# Editing a nanobody against a bacterial YCII-related domain protein

The starting design is a nanobody that sits across a helical patch and neighboring strands of a bacterial YCII-related domain-containing protein. Every structure and outcome described here is computed, not measured.

Target sequence: MGLQFGPGQQNSRPLFSSKGDRAVKVNTHSQDSANLFVYFYFNRNDPEKIRQIVPAHIKYWKTANPKDYSGGPFRDRTGGLISFAASNLEEATKIILNDPFIQEDLIEQKWIKEWILD

Starting nanobody: QVQLQESGGGLVEAGGSLRLSCLGSGLFSILFKVGWFRQAPGKEREFVASITGSGSYTNYADSVKGRFTISRDNAKNTVYLQMSSLKPEDTAVYYCAGELFNSPDVWGQGTQVTVSS

Predicted complex (target, then binder):
């Protein structure tokens, strides 16, 4: 039994399907920028606390504003997707770790992948 | 890689106190949560307490609420479990564990706590 810090976590299935490489010329963009990281998450079912923390979550990402930032909630508001450039997984993880949703233990499931845009 | 090492276990009389430490090395700063678990002989491992990376959220098993306090010192890469009002049923090996992004959790080797009656 794996370590769990709460119900419903350790979803090992990534939400990003293996879409085959979109760019056959991967080497064309290997030098342009730091790698993109995609952070995909679902919130715990605690709508009152989530509503309370949403302003801080928005402010954090607006203030941190990492390079090539893009993000927002899913239409059904069950979670969100955030992407940004970082030099490696450690840097990306430190940025995500400071998200108020993480700090207040409001994330049920989360994944991160390095995404190669070619 | 992240490594965790527990310390501070020992023998204590019922009603006494102990403070366990979990020292992290390597990439300790990327742990999303750190927690304590315990396992008594012949029993399954059970959750005791957890703290988020920032320290802003803590959670406790019902059996220890009010008696145990988890805290962290980021400058020392250490998480503490302050145990007070100890009971014989708190006797167990205590393990520190940390949650990583999309990876198996990290576990320490454990430290023995024995509470005598």
């Amino acid at each position: 039994m794996g370590l769990q810090f709460g119900p419903g976590q350790q979803n090992s299935r990534p939400l990003f399907s293996s879409k085959g490489d979109r760019a056959v010329k991967v080497n064309t963009h290997s030098q342009d920028s730091a790698n993109l990281f995609v952070y995909f998450y679902f919130n715990r079912n605690d709508p009152e606390k989530i509503r309370q923390i949403v302003p801080a979550h928005i402010k954090y990402w607006k203030t941190a504003n990492p390079k090539d930032y893009s993000g927002g909630p899913f239409r059904d508001r069950t979670g969100g997707l955030i992407s940004f450039a970082a030099s490696n997984l450690e840097e990306a993880t430190k940025i995500i770790l400071n998200d108020p949703f993480i700090q207040e233990d409001l994330i049920e499931q989360k994944w991160i992948k390095e995404w190669i845009l070619d | 890689q992240v490594q965790l090492q527990e310390s501070g276990g020992g023998l204590v009389e019922a009603g006494g106190s102990l403070r366990l430490s979990c020292l992290g090395s390597g990439l300790f700063s990327i742990l999303f949560k750190v927690g304590w678990f315990r396992q008594a002989p012949g029993k399954e491992r059970e959750f005791v307490a957890s703290i988020t990376g920032s320290g802003s959220y803590t959670n406790y098993a019902d059996s220890v609420k009010g008696r145990f306090t988890i805290s962290r010192d980021n400058a020392k890469n250490t998480v503490y479990l302050q145990m007070s009002s100890l009971k014989p049923e708190d006797t167990a090996v205590y393990y520190c564990a940390g949650e990583l992004f999309n990876s198996p959790d990290v576990w320490g080797q454990g430290t023995q706590v024995t509470v005598s009656s």

Numbering is sequential along each chain, not by an antibody scheme. The binder's F32 (CDR1) and F101 (CDR3) lie against target T93, I96 and K110, while CDR2 covers target Q103 to D105. Salt bridges join binder K33 to target D105 and binder E99 to target K110.

## Round 1: T52H and E99M

T52 in CDR2 hydrogen-bonds to the backbone of target Q103, while E99 in CDR3 touches target F5 and pairs with K110. The predicted effect of replacing both is negative. The variant cannot be placed reliably, so losing those polar links is only a possible cause.

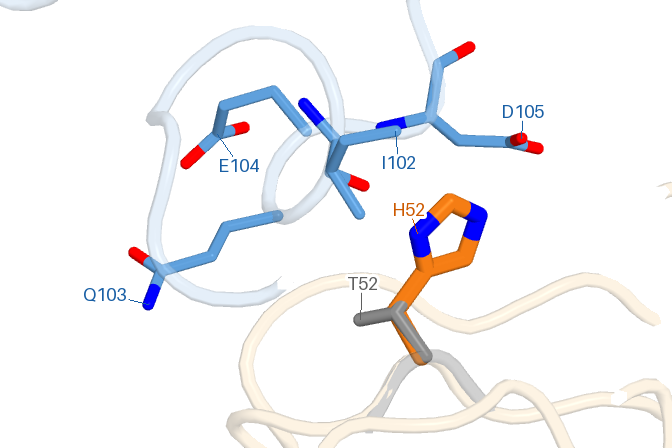
T52H overlaid on the earlier pose near target Q103 and D105, with the old side chain gray, the new one orange and target residues blue. Here and below, any dashes link polar atoms that lie close in one sampled model; only those that persist from model to model count as bonds in the text.

## Round 2: Y57A

Y57 in CDR2 rests against target E104 and D105. Predicted affinity increases with alanine, and this becomes the running best. A57 still touches target E104, suggesting that a bulky ring is unnecessary along this acidic edge.

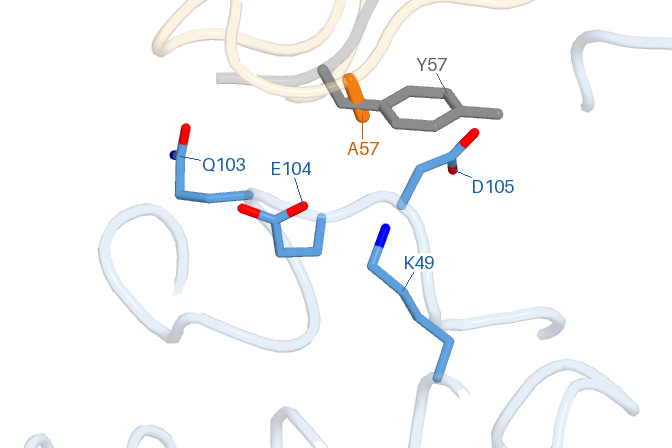
Y57A beside target Q103, E104 and D105.

## Round 3: N59V and E99Y

N59 in CDR2 has no consistent target contact, and E99 pairs with target K110. This variant is expected to be a much weaker binder. No dependable pose emerges. Tyrosine cannot supply the salt bridge, a plausible cost, though N59V may contribute.

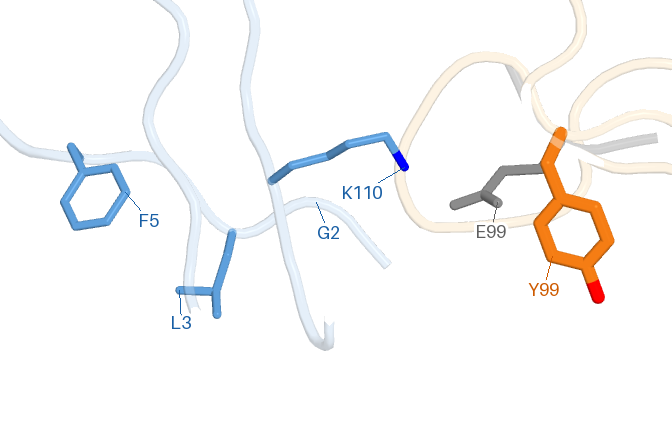
E99Y near target F5 and K110.

## Round 4: F101Y and D105T

Both edits are in CDR3, where F101 nestles among target Y39, T93, I96 and K110 to I112, and the binder's D105 has no regular target partner. Predicted affinity is about unchanged, and neither edit is kept.

Y101 only grazes target I112, and T105 stays unengaged. Binder F32 gains target I112, while binder L27 loses target E90. The contacts do not explain why so much lost packing is tolerated.

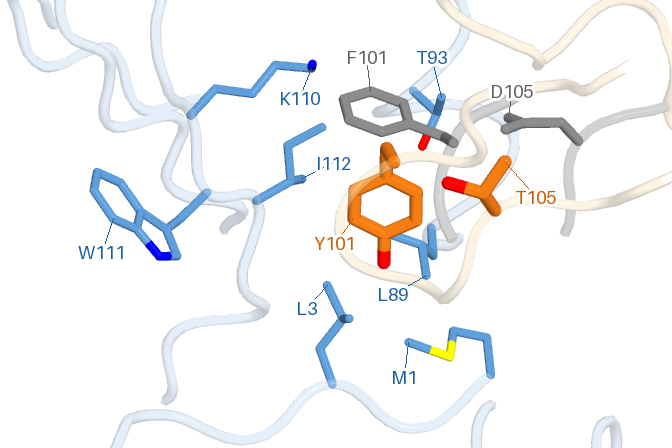
F101Y and D105T with target L3, T93, K110 and I112.

## Round 5: G53Q and E99R

G53 in CDR2 just brushes target Q103, and E99 bridges to target K110. Together the edits are predicted to be very harmful. The binding geometry is uncertain, but arginine would put a positive charge by the target's lysine, probably turning attraction into repulsion. The share due to G53Q is unknown.

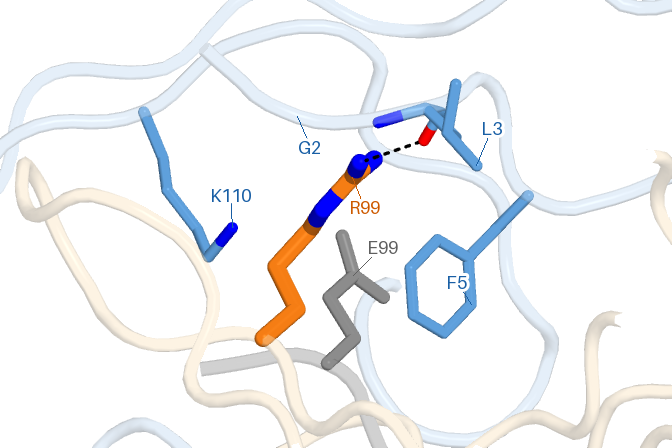
E99R near target L3, F5 and K110.

## Round 6: S29N and I30L

In CDR1, S29 skims target K94 and L97, while I30 leans on target T93 and K94. The pair is expected to enhance affinity and joins Y57A in the running best.

L30 keeps the isoleucine's contacts and adds target E90, whereas N29 only brushes target L97. Leucine's branching may fit the helix better, although the edits are not separated here.

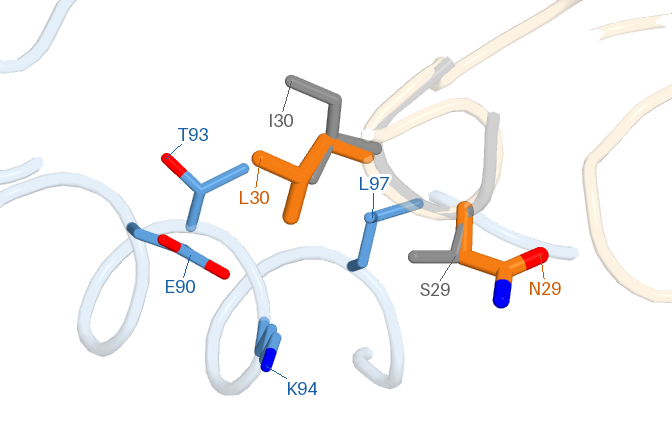
I30L and S29N along target E90, T93, K94 and L97.

## Round 7: L30K and N102R

L30 lies along target E90, T93 and K94, and N102 in CDR3 hydrogen-bonds to the backbone of target I112. Predicted affinity decreases sharply.

In a shifted pose, K30 forms a salt bridge with target E90 and binder S56 bonds to target E104, while R102 scarcely reaches target L89. The new polar links apparently cannot repay the lost helix packing and backbone bond.

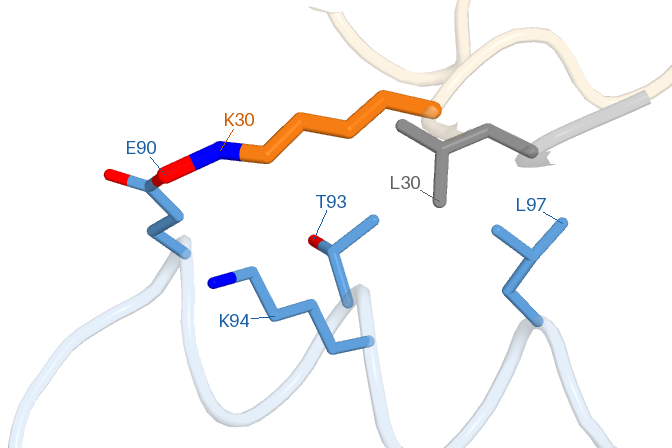
L30K beside target E90, T93 and K94.

## Round 8: A57Y and A97K

A57 touches target E104, while A97 in CDR3 makes no persistent target contact. The predicted effect is strongly negative, with no trustworthy pose. Restoring tyrosine reverses the gain of round 2, and a long, charged lysine at the base of CDR3 may add strain.

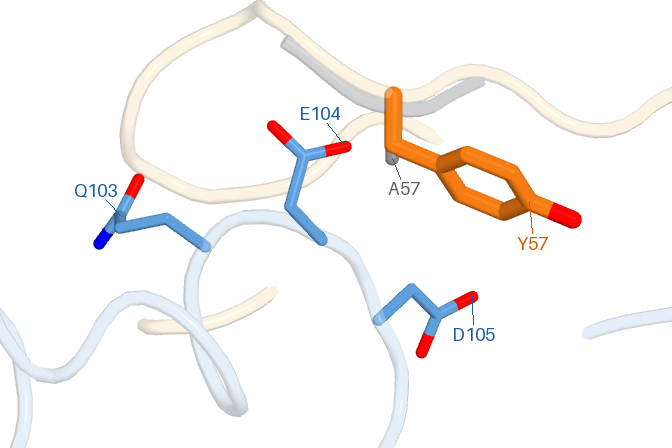
A57Y overlaid on the earlier pose near target Q103, E104 and D105.

## Round 9: S56L and A57Q

In CDR2, S56 hydrogen-bonds to the backbone of target Q103, and A57 meets target E104. These edits are expected to reduce affinity greatly.

The binder shifts, with L56 against target Q103 and Q57 bonding to target E104 and touching D105. Binder positions 52 and 56 both lose their bonds to the Q103 backbone, though S54 gains one. Larger side chains may unseat this loop.

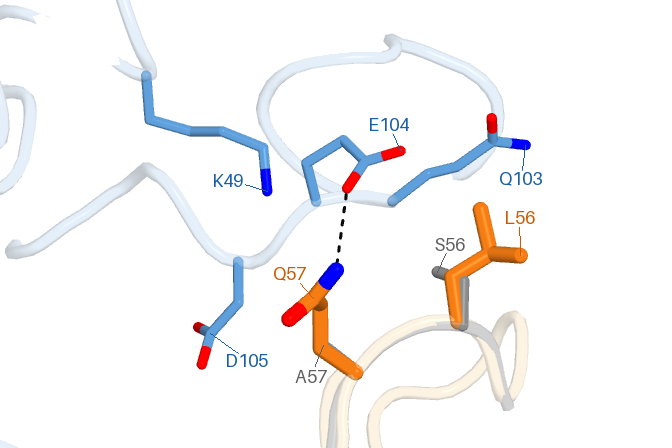
S56L and A57Q near target Q103, E104 and D105, with the old binder overlaid on the new pose.

## Round 10: G53N and D105P

G53 makes only glancing contact with target Q103, and the binder's D105 has no steady partner on the target. The combination is predicted to be helpful, and both edits enter the running best.

N53 now rests on target L97, while P105 remains unengaged. Added packing, a CDR3 stiffened by proline, or both could account for the gain.

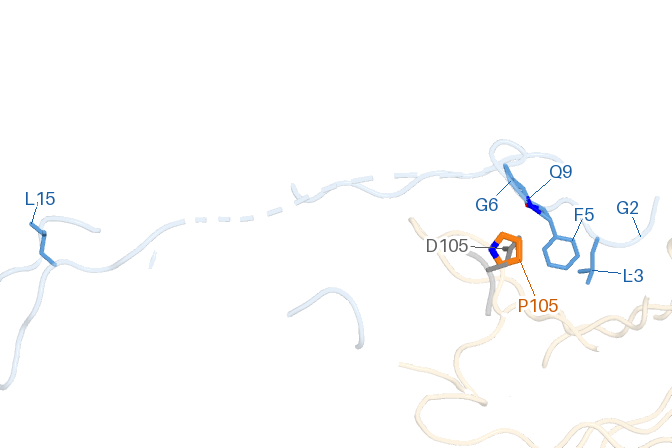
Binder edit D105P with target L3, F5 and Q9.

## Round 11: S50Y

S50 in CDR2 does not consistently reach the target. Tyrosine is predicted to be harmless but offers no clear gain, so it is not kept. Y50 hydrogen-bonds to target R44 and D105, while binder K33 loses packing against target D105 and binder T52 against target Q103. These changes may cancel.

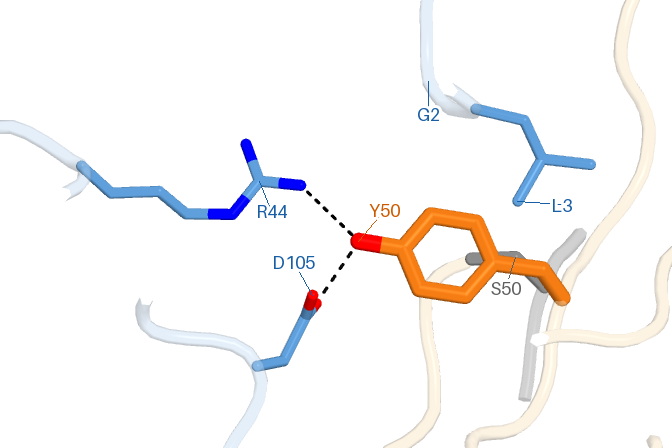
S50Y near target R44 and D105.

## Round 12: L30H and K33Y

In CDR1, L30 covers target E90, T93 and K94, and K33 pairs with target D105. The result is expected to be a far weaker binder.

H30 retains the helix contacts and adds a bond to the backbone of target E90. Y33 touches target F5 and gives up the salt bridge, which seems the likelier cost, though histidine cannot be cleared.

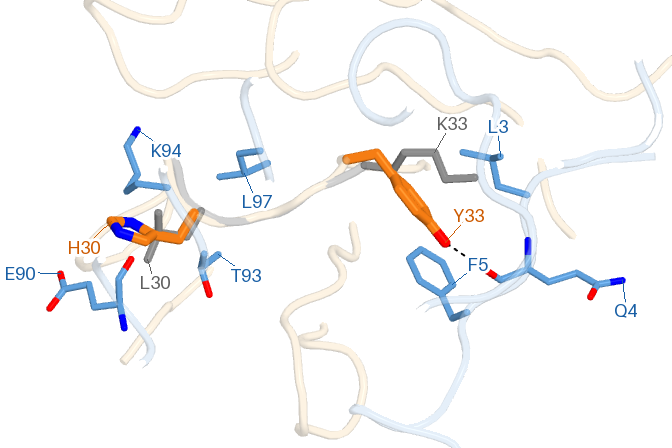
K33Y and L30H with target F5, E90, T93 and K94.

## Round 13: S56N and F101R

S56 bonds to the backbone of target Q103, and F101 sits between the target's helix and strands, by Y39, I96 and I112. Predicted affinity decreases steeply, and the pose is unresolved. Charged arginine probably suits this largely nonpolar site poorly, while S56N may also disturb CDR2.

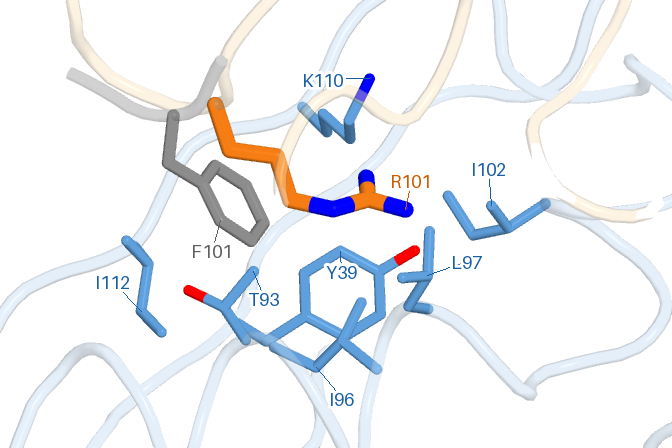
F101R overlaid on the earlier pose among target Y39, T93, I96 and I112.

## Round 14: F32P and N53S

F32 contacts target T93, I96, L97, I102 and K110, and N53 also meets target L97. The predicted effect is strongly negative. There is no reliable pose to inspect, but proline removes a broad aromatic surface and may bend CDR1, while serine shortens the reach of position 53.

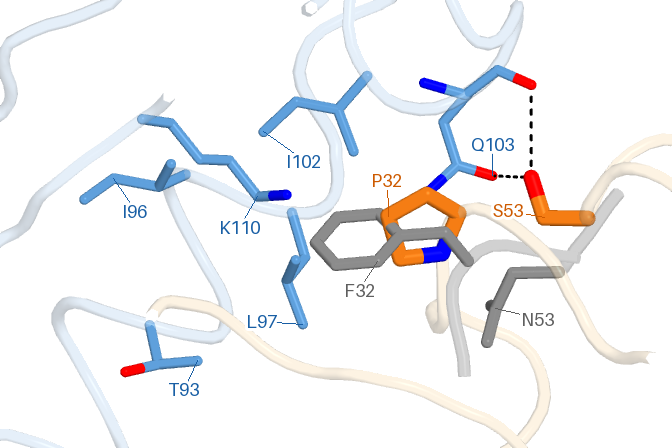
F32P and N53S near target I96, L97, I102 and Q103.

## Round 15: F32P and A57S

F32 spans the target's hydrophobic patch around I96, and A57 adjoins target E104. This pairing is predicted to be very harmful.

S57 preserves its contact, but P32 holds only target L97 and K110, and binder F101 loses target W111. Since this round and round 14 share F32P, it is the likely main cause.

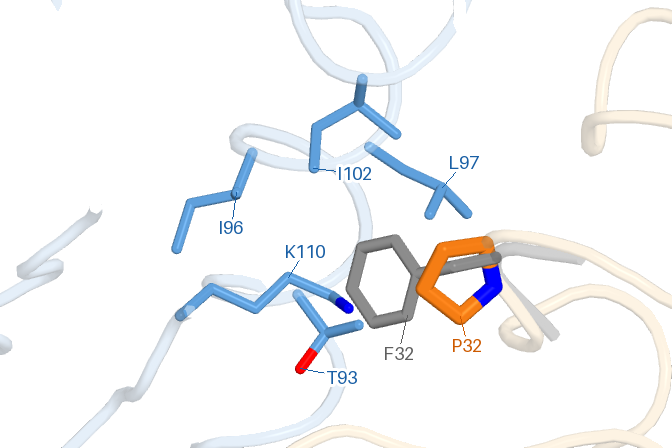
F32P facing target T93, I96, L97, I102 and K110.

## Round 16: F32I

This edit alone replaces the ring lying on target T93, I96, L97, I102 and K110. It is expected to reduce affinity.

I32 reaches only target L97 and K110, and binder F101 loses target T93, although CDR2 gains contacts with target Q103 and E104. Hydrophobicity alone seems insufficient without phenylalanine's length and flat face.

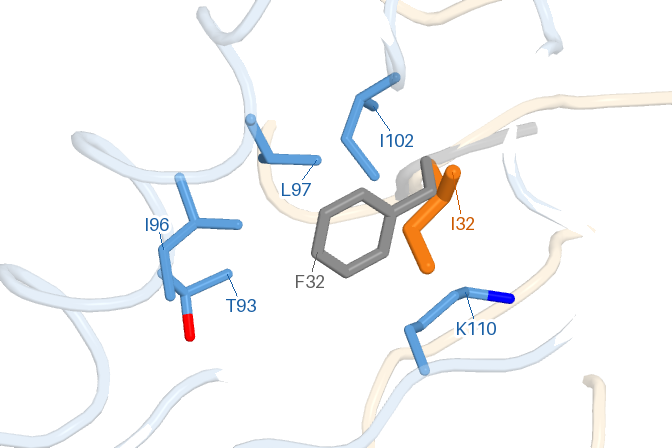
F32I facing target T93, I96, L97, I102 and K110.

## Round 17: L30S and P105D

L30 rests along target E90, T93 and K94, while P105 has no lasting target contact. Predicted affinity decreases.

S30 merely skims target T93 and L97, and the binder's D105 finds no partner. The pose shifts, and despite some new contacts, binder F101 leaves target Y39, T93 and I96. Leucine, proline or both may help keep that ring seated.

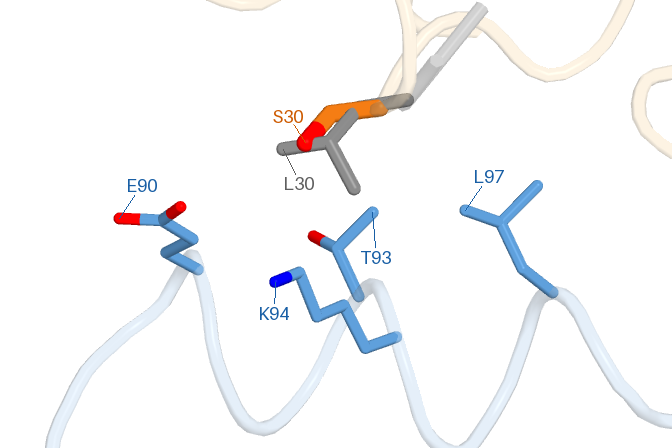
L30S beside target E90, T93, K94 and L97.

## Round 18: L30M and A57L

L30 meets target E90, T93 and K94, and A57 touches target E104. With both enlarged, the design is expected to be a weaker binder.

M30 loses target E90, while L57 adds target D105. Binder N102 gains strand contacts, but binder T52 loses its hold on target Q103 and D105. Bulk at position 57 may again be crowding CDR2.

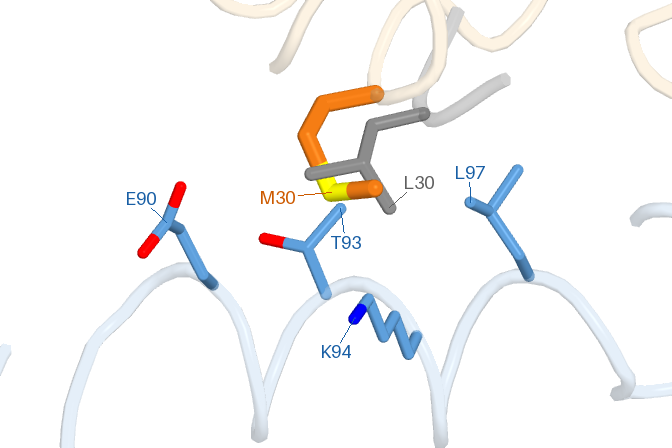
L30M along target E90, T93 and K94.

## Round 19: L30I and S50G

L30 spans target E90, T93 and K94, whereas S50 lacks a stable target contact. The predicted effect is negative.

I30 retains only target K94, and G50 gains nothing. The reduced packing agrees with the apparent preference for leucine in round 6, though glycine could also loosen CDR2.

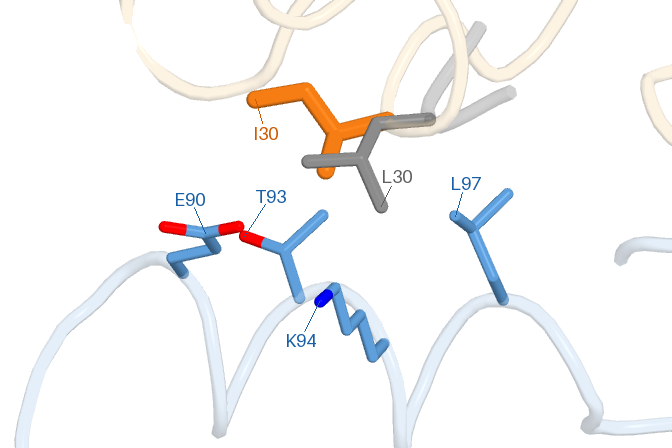
L30I beside target E90, T93 and K94.

## The final design

The overall best is the design from round 10, carrying S29N, I30L, G53N, Y57A and D105P. It is expected to be a much stronger binder than the start, and its interface is modelled with confidence.

Final nanobody: QVQLQESGGGLVEAGGSLRLSCLGSGLFNLLFKVGWFRQAPGKEREFVASITNSGSATNYADSVKGRFTISRDNAKNTVYLQMSSLKPEDTAVYYCAGELFNSPPVWGQGTQVTVSS

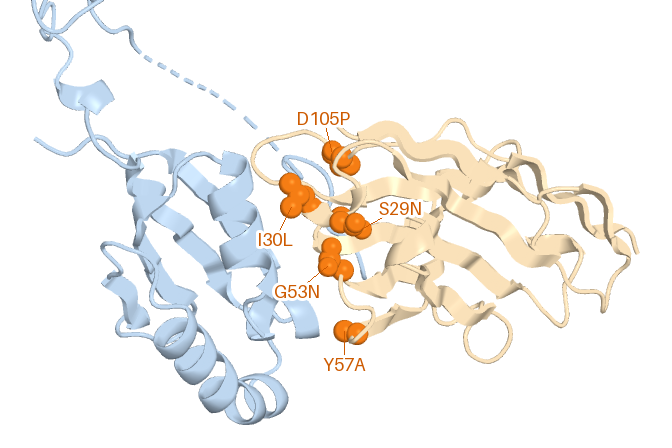
The final complex, with the target pale blue, the binder pale orange and side chains that differ from the start as orange spheres.

## What this target wants from a binder

The predictions favor an aromatic core at binder positions 32 and 101, covering the target surface around T93, I96 and K110. Phenylalanine at 32 has the most direct support, since isoleucine alone lowers predicted affinity. At 101, a variant with tyrosine is tolerated, while one with arginine fares badly.

Around that core, they favor leucine at binder position 30 along the helix, a positive K33 opposite target D105 and a negative E99 opposite target K110. Compact polar side chains supply backbone hydrogen bonds, from binder T52 and S56 to target Q103 and from binder N102 to target I112. Alanine suits binder position 57, and N53 and P105 are favored as a pair.

The predictions argue against shrinking the core, removing the salt bridges or adding bulk at binder positions 56 and 57, even in exchange for new hydrogen bonds. Most of these preferences come from paired edits, so each residue's role remains an inference.